# Substitutions in a minibinder against SmbP

Target, the metal-binding protein SmbP from Nitrospirota: MMKRKVSPKFFVFMLLGWLVMGTAPVHAASIKQIQEQGQAMVRDAEEMVMHGGMGDGRAILHHCAEVSRQAQAILKLLPAGNSQGREAAPHLEEAIKHCKRVEEMGDKVDPGASLNPAIKARAAAREAMKHLAAMKDDGT

Starting design, an 82-residue minibinder: ESAYQRLKRNEGLGRIAFLEQLDELATTPRERRRAARIFYEYRDELYRIVREAERRGIRLSRDDLYHLFRAARDRAIAELAA

Co-folded model of the target and the binder:
Amino acid sequence: MMKRKVSPKFFVFMLLGWLVMGTAPVHAASIKQIQEQGQAMVRDAEEMVMHGGMGDGRAILHHCAEVSRQAQAILKLLPAGNSQGREAAPHLEEAIKHCKRVEEMGDKVDPGASLNPAIKARAAAREAMKHLAAMKDDGT
Amino acid sequence: ESAYQRLKRNEGLGRIAFLEQLDELATTPRERRRAARIFYEYRDELYRIVREAERRGIRLSRDDLYHLFRAARDRAIAELAA
């Protein structure tokens, strides 16, 4: 219910509130957004191993680059002080490390040489996702 | 190289990839042996489908093979979970 008068102080709070909401931190991400990105990362990791099982080294390379990119993006979005986020981080870094081994092969990627690091990257991505899935809005 | 020959050439990699994707469902040695048996059953069915398609002159793309292999894995997951 609107009062007959709106004091200058109340009007200022309304404007400041609107500005804060309209300029929400670009770096802040909802936990749901992080979890959705984690799910996409795991899907790419699953595809990576599936294609590797069919002898498709170029598909391993493609999906590994995507897993690495997605893991790096998640690391940047993790809220400070979230315990599950802290537990997820080393697994995200491990996924990146294993995918780097595949990416270093470049166009010469061989499925026989790439499948093991791809499997390890998938395992790390899934372990990270267990922690990401357990994240809560209460900062834990 | 035919689609069938490609699948056979990569059978070892296929088995490794399949079993690793079932690792959460097949954690004990008994469960892993059961997963391996299920893999061979679905692999044999996949081979029959691919050989029949080729005998009929149907060309299977890499994407077609991927979808067939994924379908076989998904059915094996459902069977292990039952």

The site spanned two mostly helical stretches of the target. One ran from acidic E46 and E47 through M50 to M54 and G55, and the other from nonpolar P111, L115 and I119 to basic R122, R126 and K130. The binder met them with helices 1 and 3. All structures were modeled, and every outcome was a prediction drawn from the modeled interface, not a measurement.

## E31D

The first candidate shortened E31, a glutamate on binder helix 2 with no consistent target contact, to aspartate. It ranked lower than the starting design and was dropped. It could not be placed reliably on the target, so contacts offered no explanation, though aspartate generally suits helices less well than glutamate.

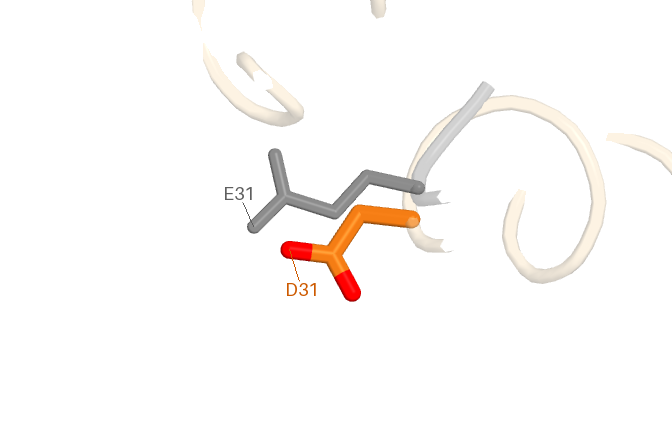
E31D laid onto the earlier pose, with the old side chain gray, the new one orange and no target residue (blue in other close-ups) near enough to draw. These views use one predicted model apiece and draw its polar contacts as dashes; the text follows the consensus of the predictions, so the two can differ.

## R62E

On binder helix 3, R62 formed a salt bridge with target D56, and R62E reversed its charge. Predicted affinity was lower, and arginine stayed. The binding pose was uncertain, but repulsion between two acidic side chains was a plausible cause.

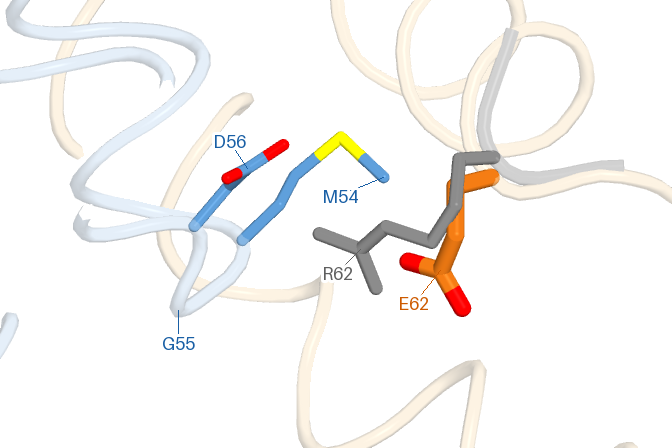
R62E laid onto the earlier pose, beside target M54, G55 and D56.

## I16Y

Tyrosine replaced I16, which rested against target L115 from binder helix 1. This candidate ranked lower and was set aside. No dependable pose emerged, leaving it only a guess that the bulky, rigid ring fitted poorly beside the leucine.

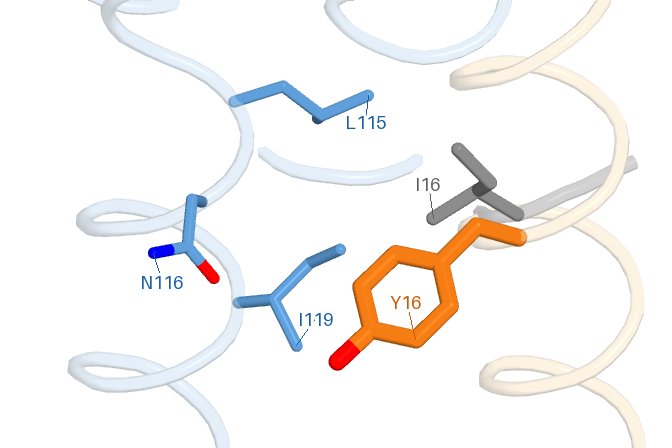
I16Y with target L115, N116 and I119.

## R6H

R6, early in binder helix 1, had no lasting contact with the target before it was changed to histidine. Predicted affinity was higher, making this the best design so far. H6 hydrogen-bonded to the backbone of target M54, which probably anchored this end of the helix. Elsewhere, binder E24 stopped packing against target R126.

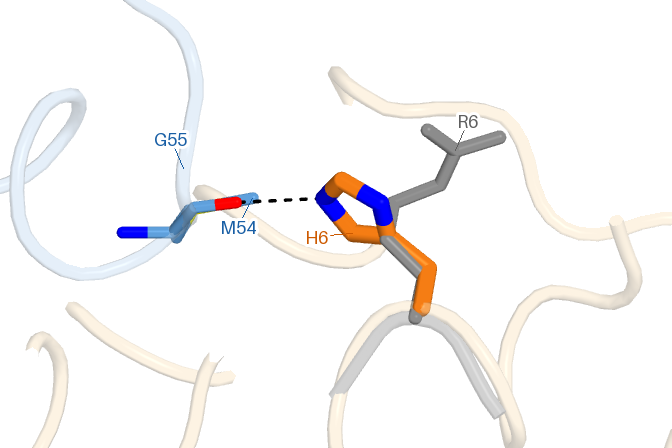
R6H beside target M54 and G55.

## G14M

Binder G14, in helix 1, shared a backbone-to-backbone hydrogen bond with target G53. With methionine in its place, the candidate ranked far higher, and G14M was carried forward with R6H.

M14 kept that bond and laid its side chain against target M54, while binder F69 gained contact with target G53. Added nonpolar burial and a steadier helix, now rid of a flexible glycine, likely outweighed the contacts lost by binder N10 and Q21.

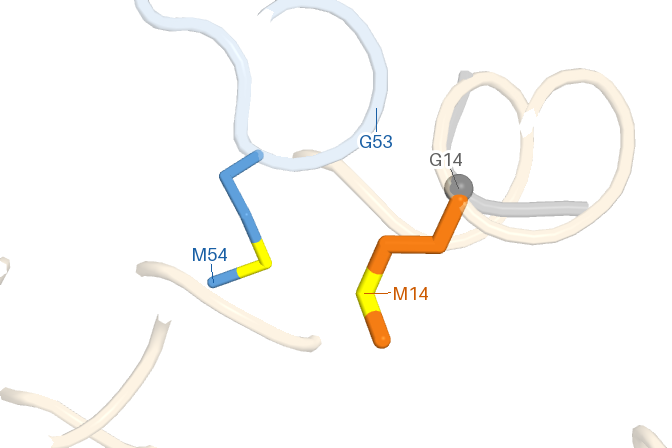
G14M with target G53 and M54.

## I16M

Methionine was next tried at binder I16, the neighbor of target L115. Predicted affinity was essentially unchanged, so isoleucine remained. M16 reached both L115 and I119 on the target, but binder M14 lost its contact with target M54, perhaps canceling the gain. A flexible chain seemed easier to accommodate here than tyrosine's ring.

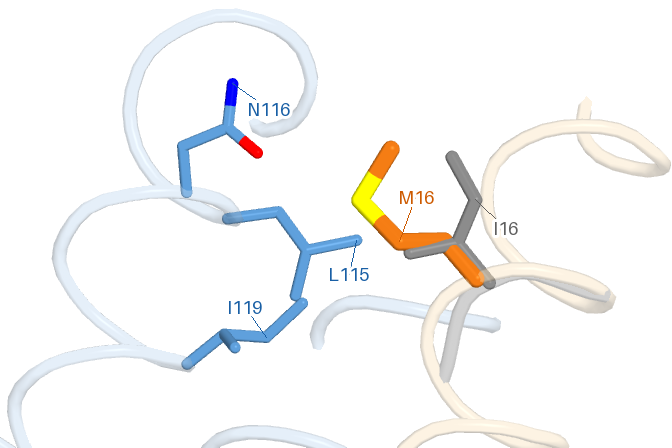
I16M near target L115, N116 and I119.

## A17I

A17I enlarged a helix 1 alanine that sat against target V49. The candidate ranked far lower and was discarded. I17 touched target V49, M50, G53 and L115, yet binder Q21, Y66 and F69 each lost packing. The branched side chain may have wedged the surfaces apart, gaining its own contacts at the expense of others.

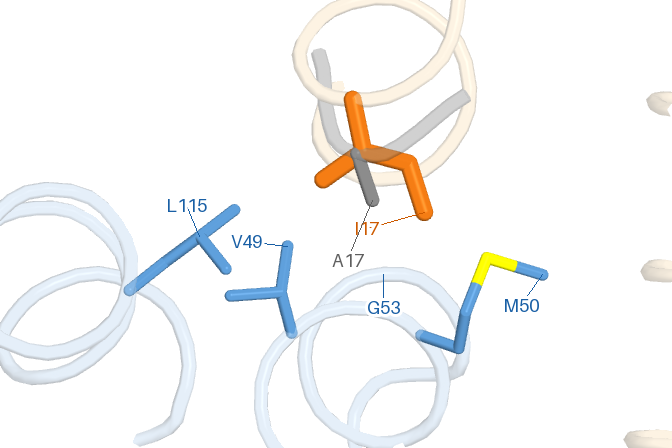
A17I among target V49, M50, G53 and L115.

## F69H

F69, on binder helix 3, lay across target M50, G53 and M54. Changing it to histidine gave lower predicted affinity, and phenylalanine was retained. Of those partners, H69 kept only M50, and among other shifts, the salt bridge from binder E20 to target R122 disappeared. A smaller, more polar ring probably covered the methionines less well.

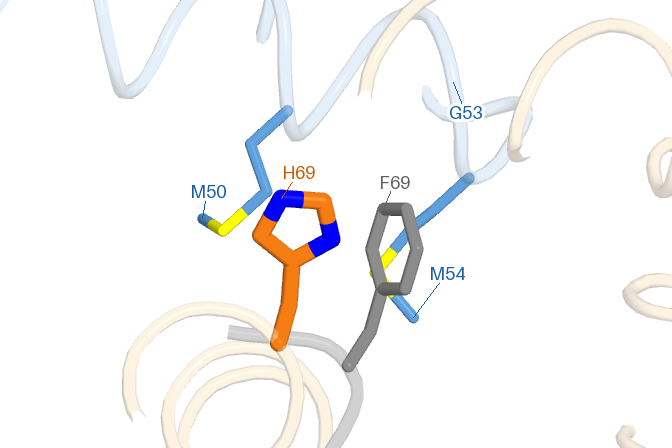
F69H with target M50, G53 and M54.

## F69Q

The same phenylalanine, spanning target M50, G53 and M54, was then replaced by glutamine. This ranked far lower than the best design so far and was not kept. Q69 contacted only target M54, from which binder L7 and M14 both came away. Together with the milder loss for histidine, this suggested that the patch favored a ring, preferably a nonpolar one.

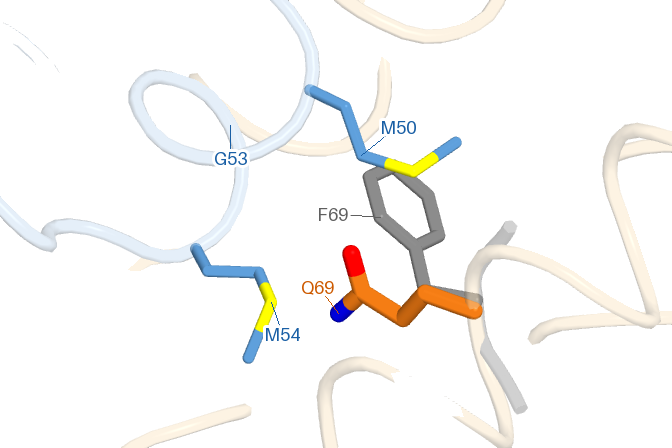
F69Q with target M50, G53 and M54.

## E24D

Binder E24, in helix 1, formed salt bridges with target R126 and K130 and was shortened to aspartate. The ranking hardly moved, and glutamate stayed. D24 paired with R126 alone, and binder E20 lost its bridge to target R122. Those lost pairings may have contributed little, as is common for charges exposed to water.

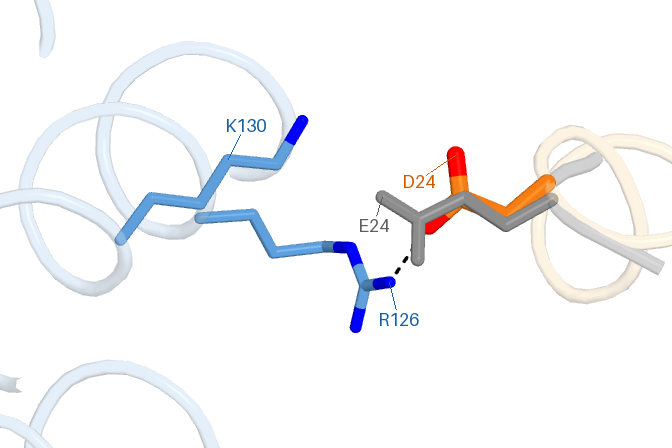
E24D beside target R126 and K130.

## Q21A

Q21A trimmed a helix 1 glutamine that by then packed only against target M50. Predicted affinity was higher, and the substitution joined R6H and G14M in the best design so far.

A21 merely grazed target M50 and R122, and the bridge from binder E20 to target R122 was lost, so the contacts did not explain the gain. Alanine may have stabilized the helix or avoided burying an amide without a hydrogen-bond partner.

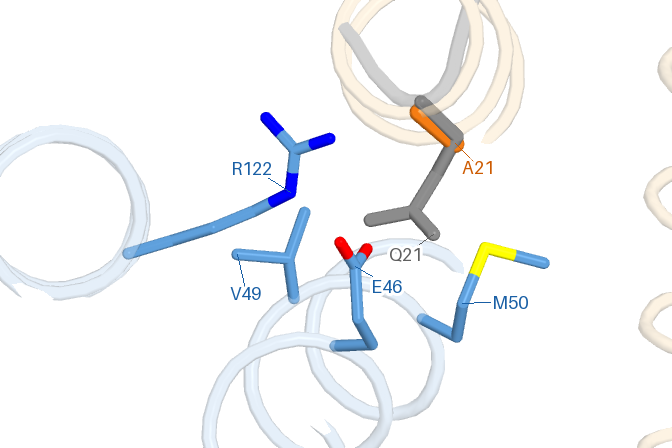
Q21A with target E46, V49, M50 and R122.

## L13I

L13, on binder helix 1, nestled against target G53, P111 and L115. Its isomer isoleucine ranked lower, so leucine was kept. I13 held target G53 and L115 but missed P111, and binder N10 lost contact with target M54. Branching closer to the backbone likely matched this surface less well.

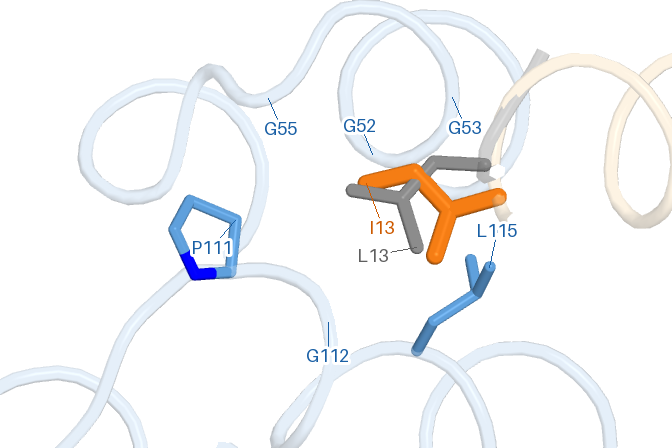
L13I near target G53, P111, G112 and L115.

## H6Y

Tyrosine was substituted for binder H6, which hydrogen-bonded to the backbone of target M54. The two designs ranked about equally, and histidine remained. Y6 also bonded to that backbone and added packing against M54, to no evident benefit. The hydrogen bond, which both rings made and arginine had not, seemed to be what mattered.

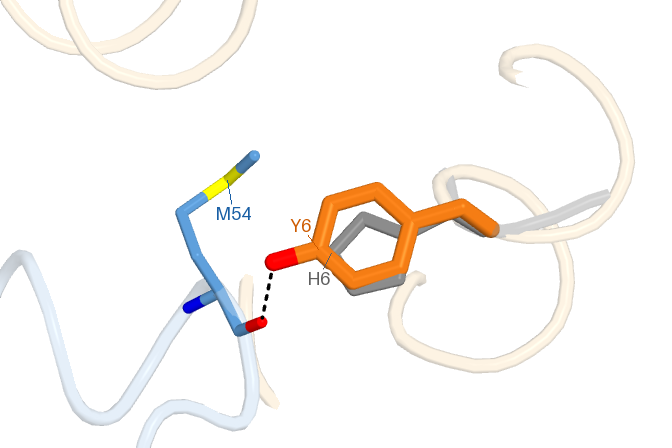
H6Y beside target M54.

## L13E

This candidate put glutamate where binder L13 met target G53, P111 and L115. Predicted affinity was far lower, and leucine again stayed. Like isoleucine, E13 kept target G53 and L115 and lost P111. The larger penalty probably came from placing a charge in nonpolar surroundings, a cost that new salt bridges from binder E20 and D23 did not offset.

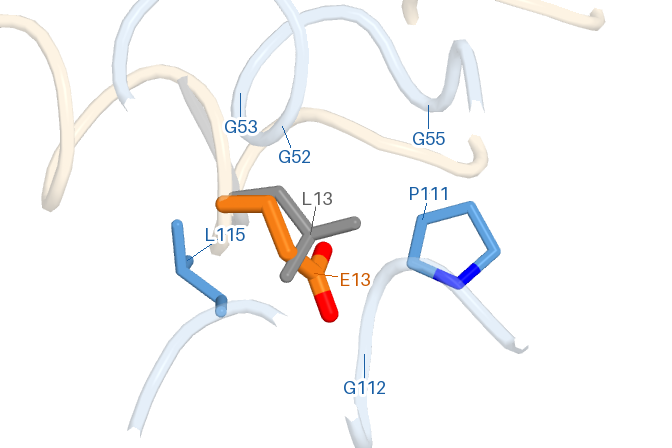
L13E near target G53, P111, G112 and L115.

## L65F

Binder L65, in helix 3, only brushed target M54 before being enlarged to phenylalanine. The result ranked far lower and was dropped. F65 did pack against M54, but binder Y66 lost its packing with target E47, as did binder F69 with target G53. As with A17I, extra bulk appeared to unsettle well-placed neighbors.

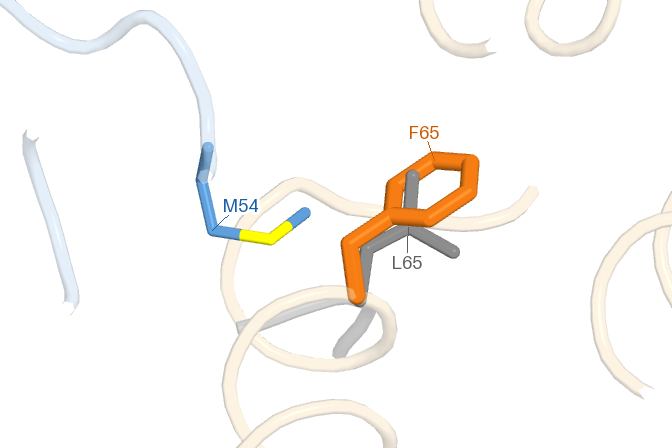
L65F beside target M54.

## Y66G

Y66, on binder helix 3, hydrogen-bonded to target E47 and lay against target E47, M50 and H51. Replacing it with glycine made predicted affinity far lower, so tyrosine was retained. G66 made only faint contact with target M50 and H51, and binder N10, E24 and F69 lost contacts too. The missing ring, the missing hydrogen bond and a looser helix could all have contributed.

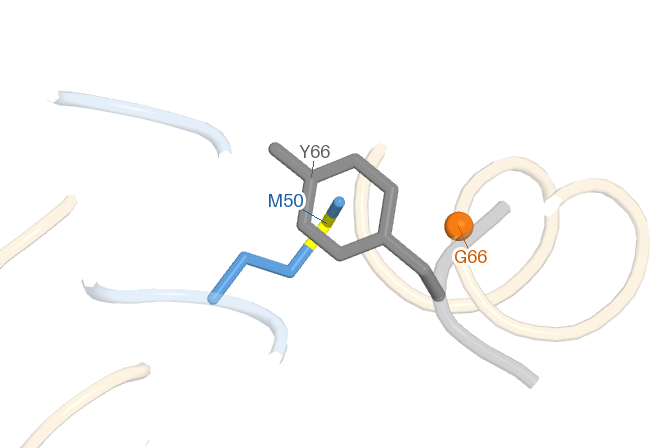
Y66G beside target M50, with the earlier binder laid onto the new pose.

## The resulting design

The best design overall carried R6H, G14M and Q21A. It ranked far higher than the start, and its interface was predicted with confidence.

Its sequence: ESAYQHLKRNEGLMRIAFLEALDELATTPRERRRAARIFYEYRDELYRIVREAERRGIRLSRDDLYHLFRAARDRAIAELAA

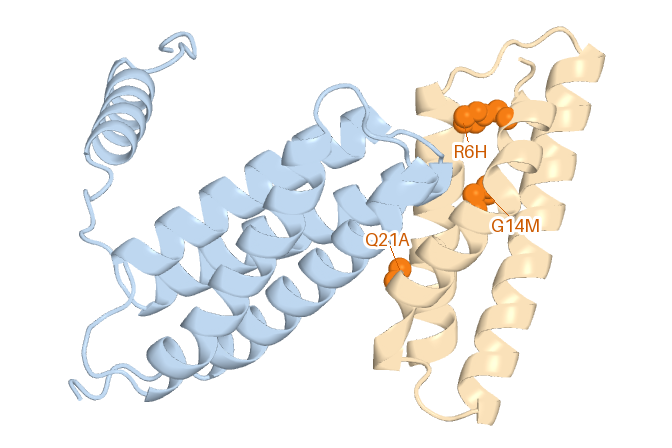
The whole final complex, with the target pale blue, the binder pale orange and the side chains that differ from the start as orange spheres.

## What the predictions favored against SmbP

The predictions favored a close nonpolar fit around target M50, G53 and M54, extending to P111 and L115. On the binder, this meant leucine at 13, methionine rather than glycine at 14, phenylalanine at 69, and a tyrosine at 66 that both packed and hydrogen-bonded to target E47. Binder positions 17 and 21 did best as small alanines, while 16 accepted isoleucine or methionine.

Around that core, histidine or tyrosine at binder position 6 supplied a hydrogen bond to the target backbone. The modeled charges were complementary, with binder D23 and E24 facing target R122, R126 and K130, and binder R70 facing target E47. Either acidic residue served at 24.

On the binder, the predictions disfavored extra bulk at 17 and 65, tyrosine at 16, isoleucine or glutamate at 13, polar replacements at 69 and glycine at 66. R62E and E31D also ranked lower, for less certain reasons. A larger side chain that gained contacts while its neighbors lost theirs was often a poor trade.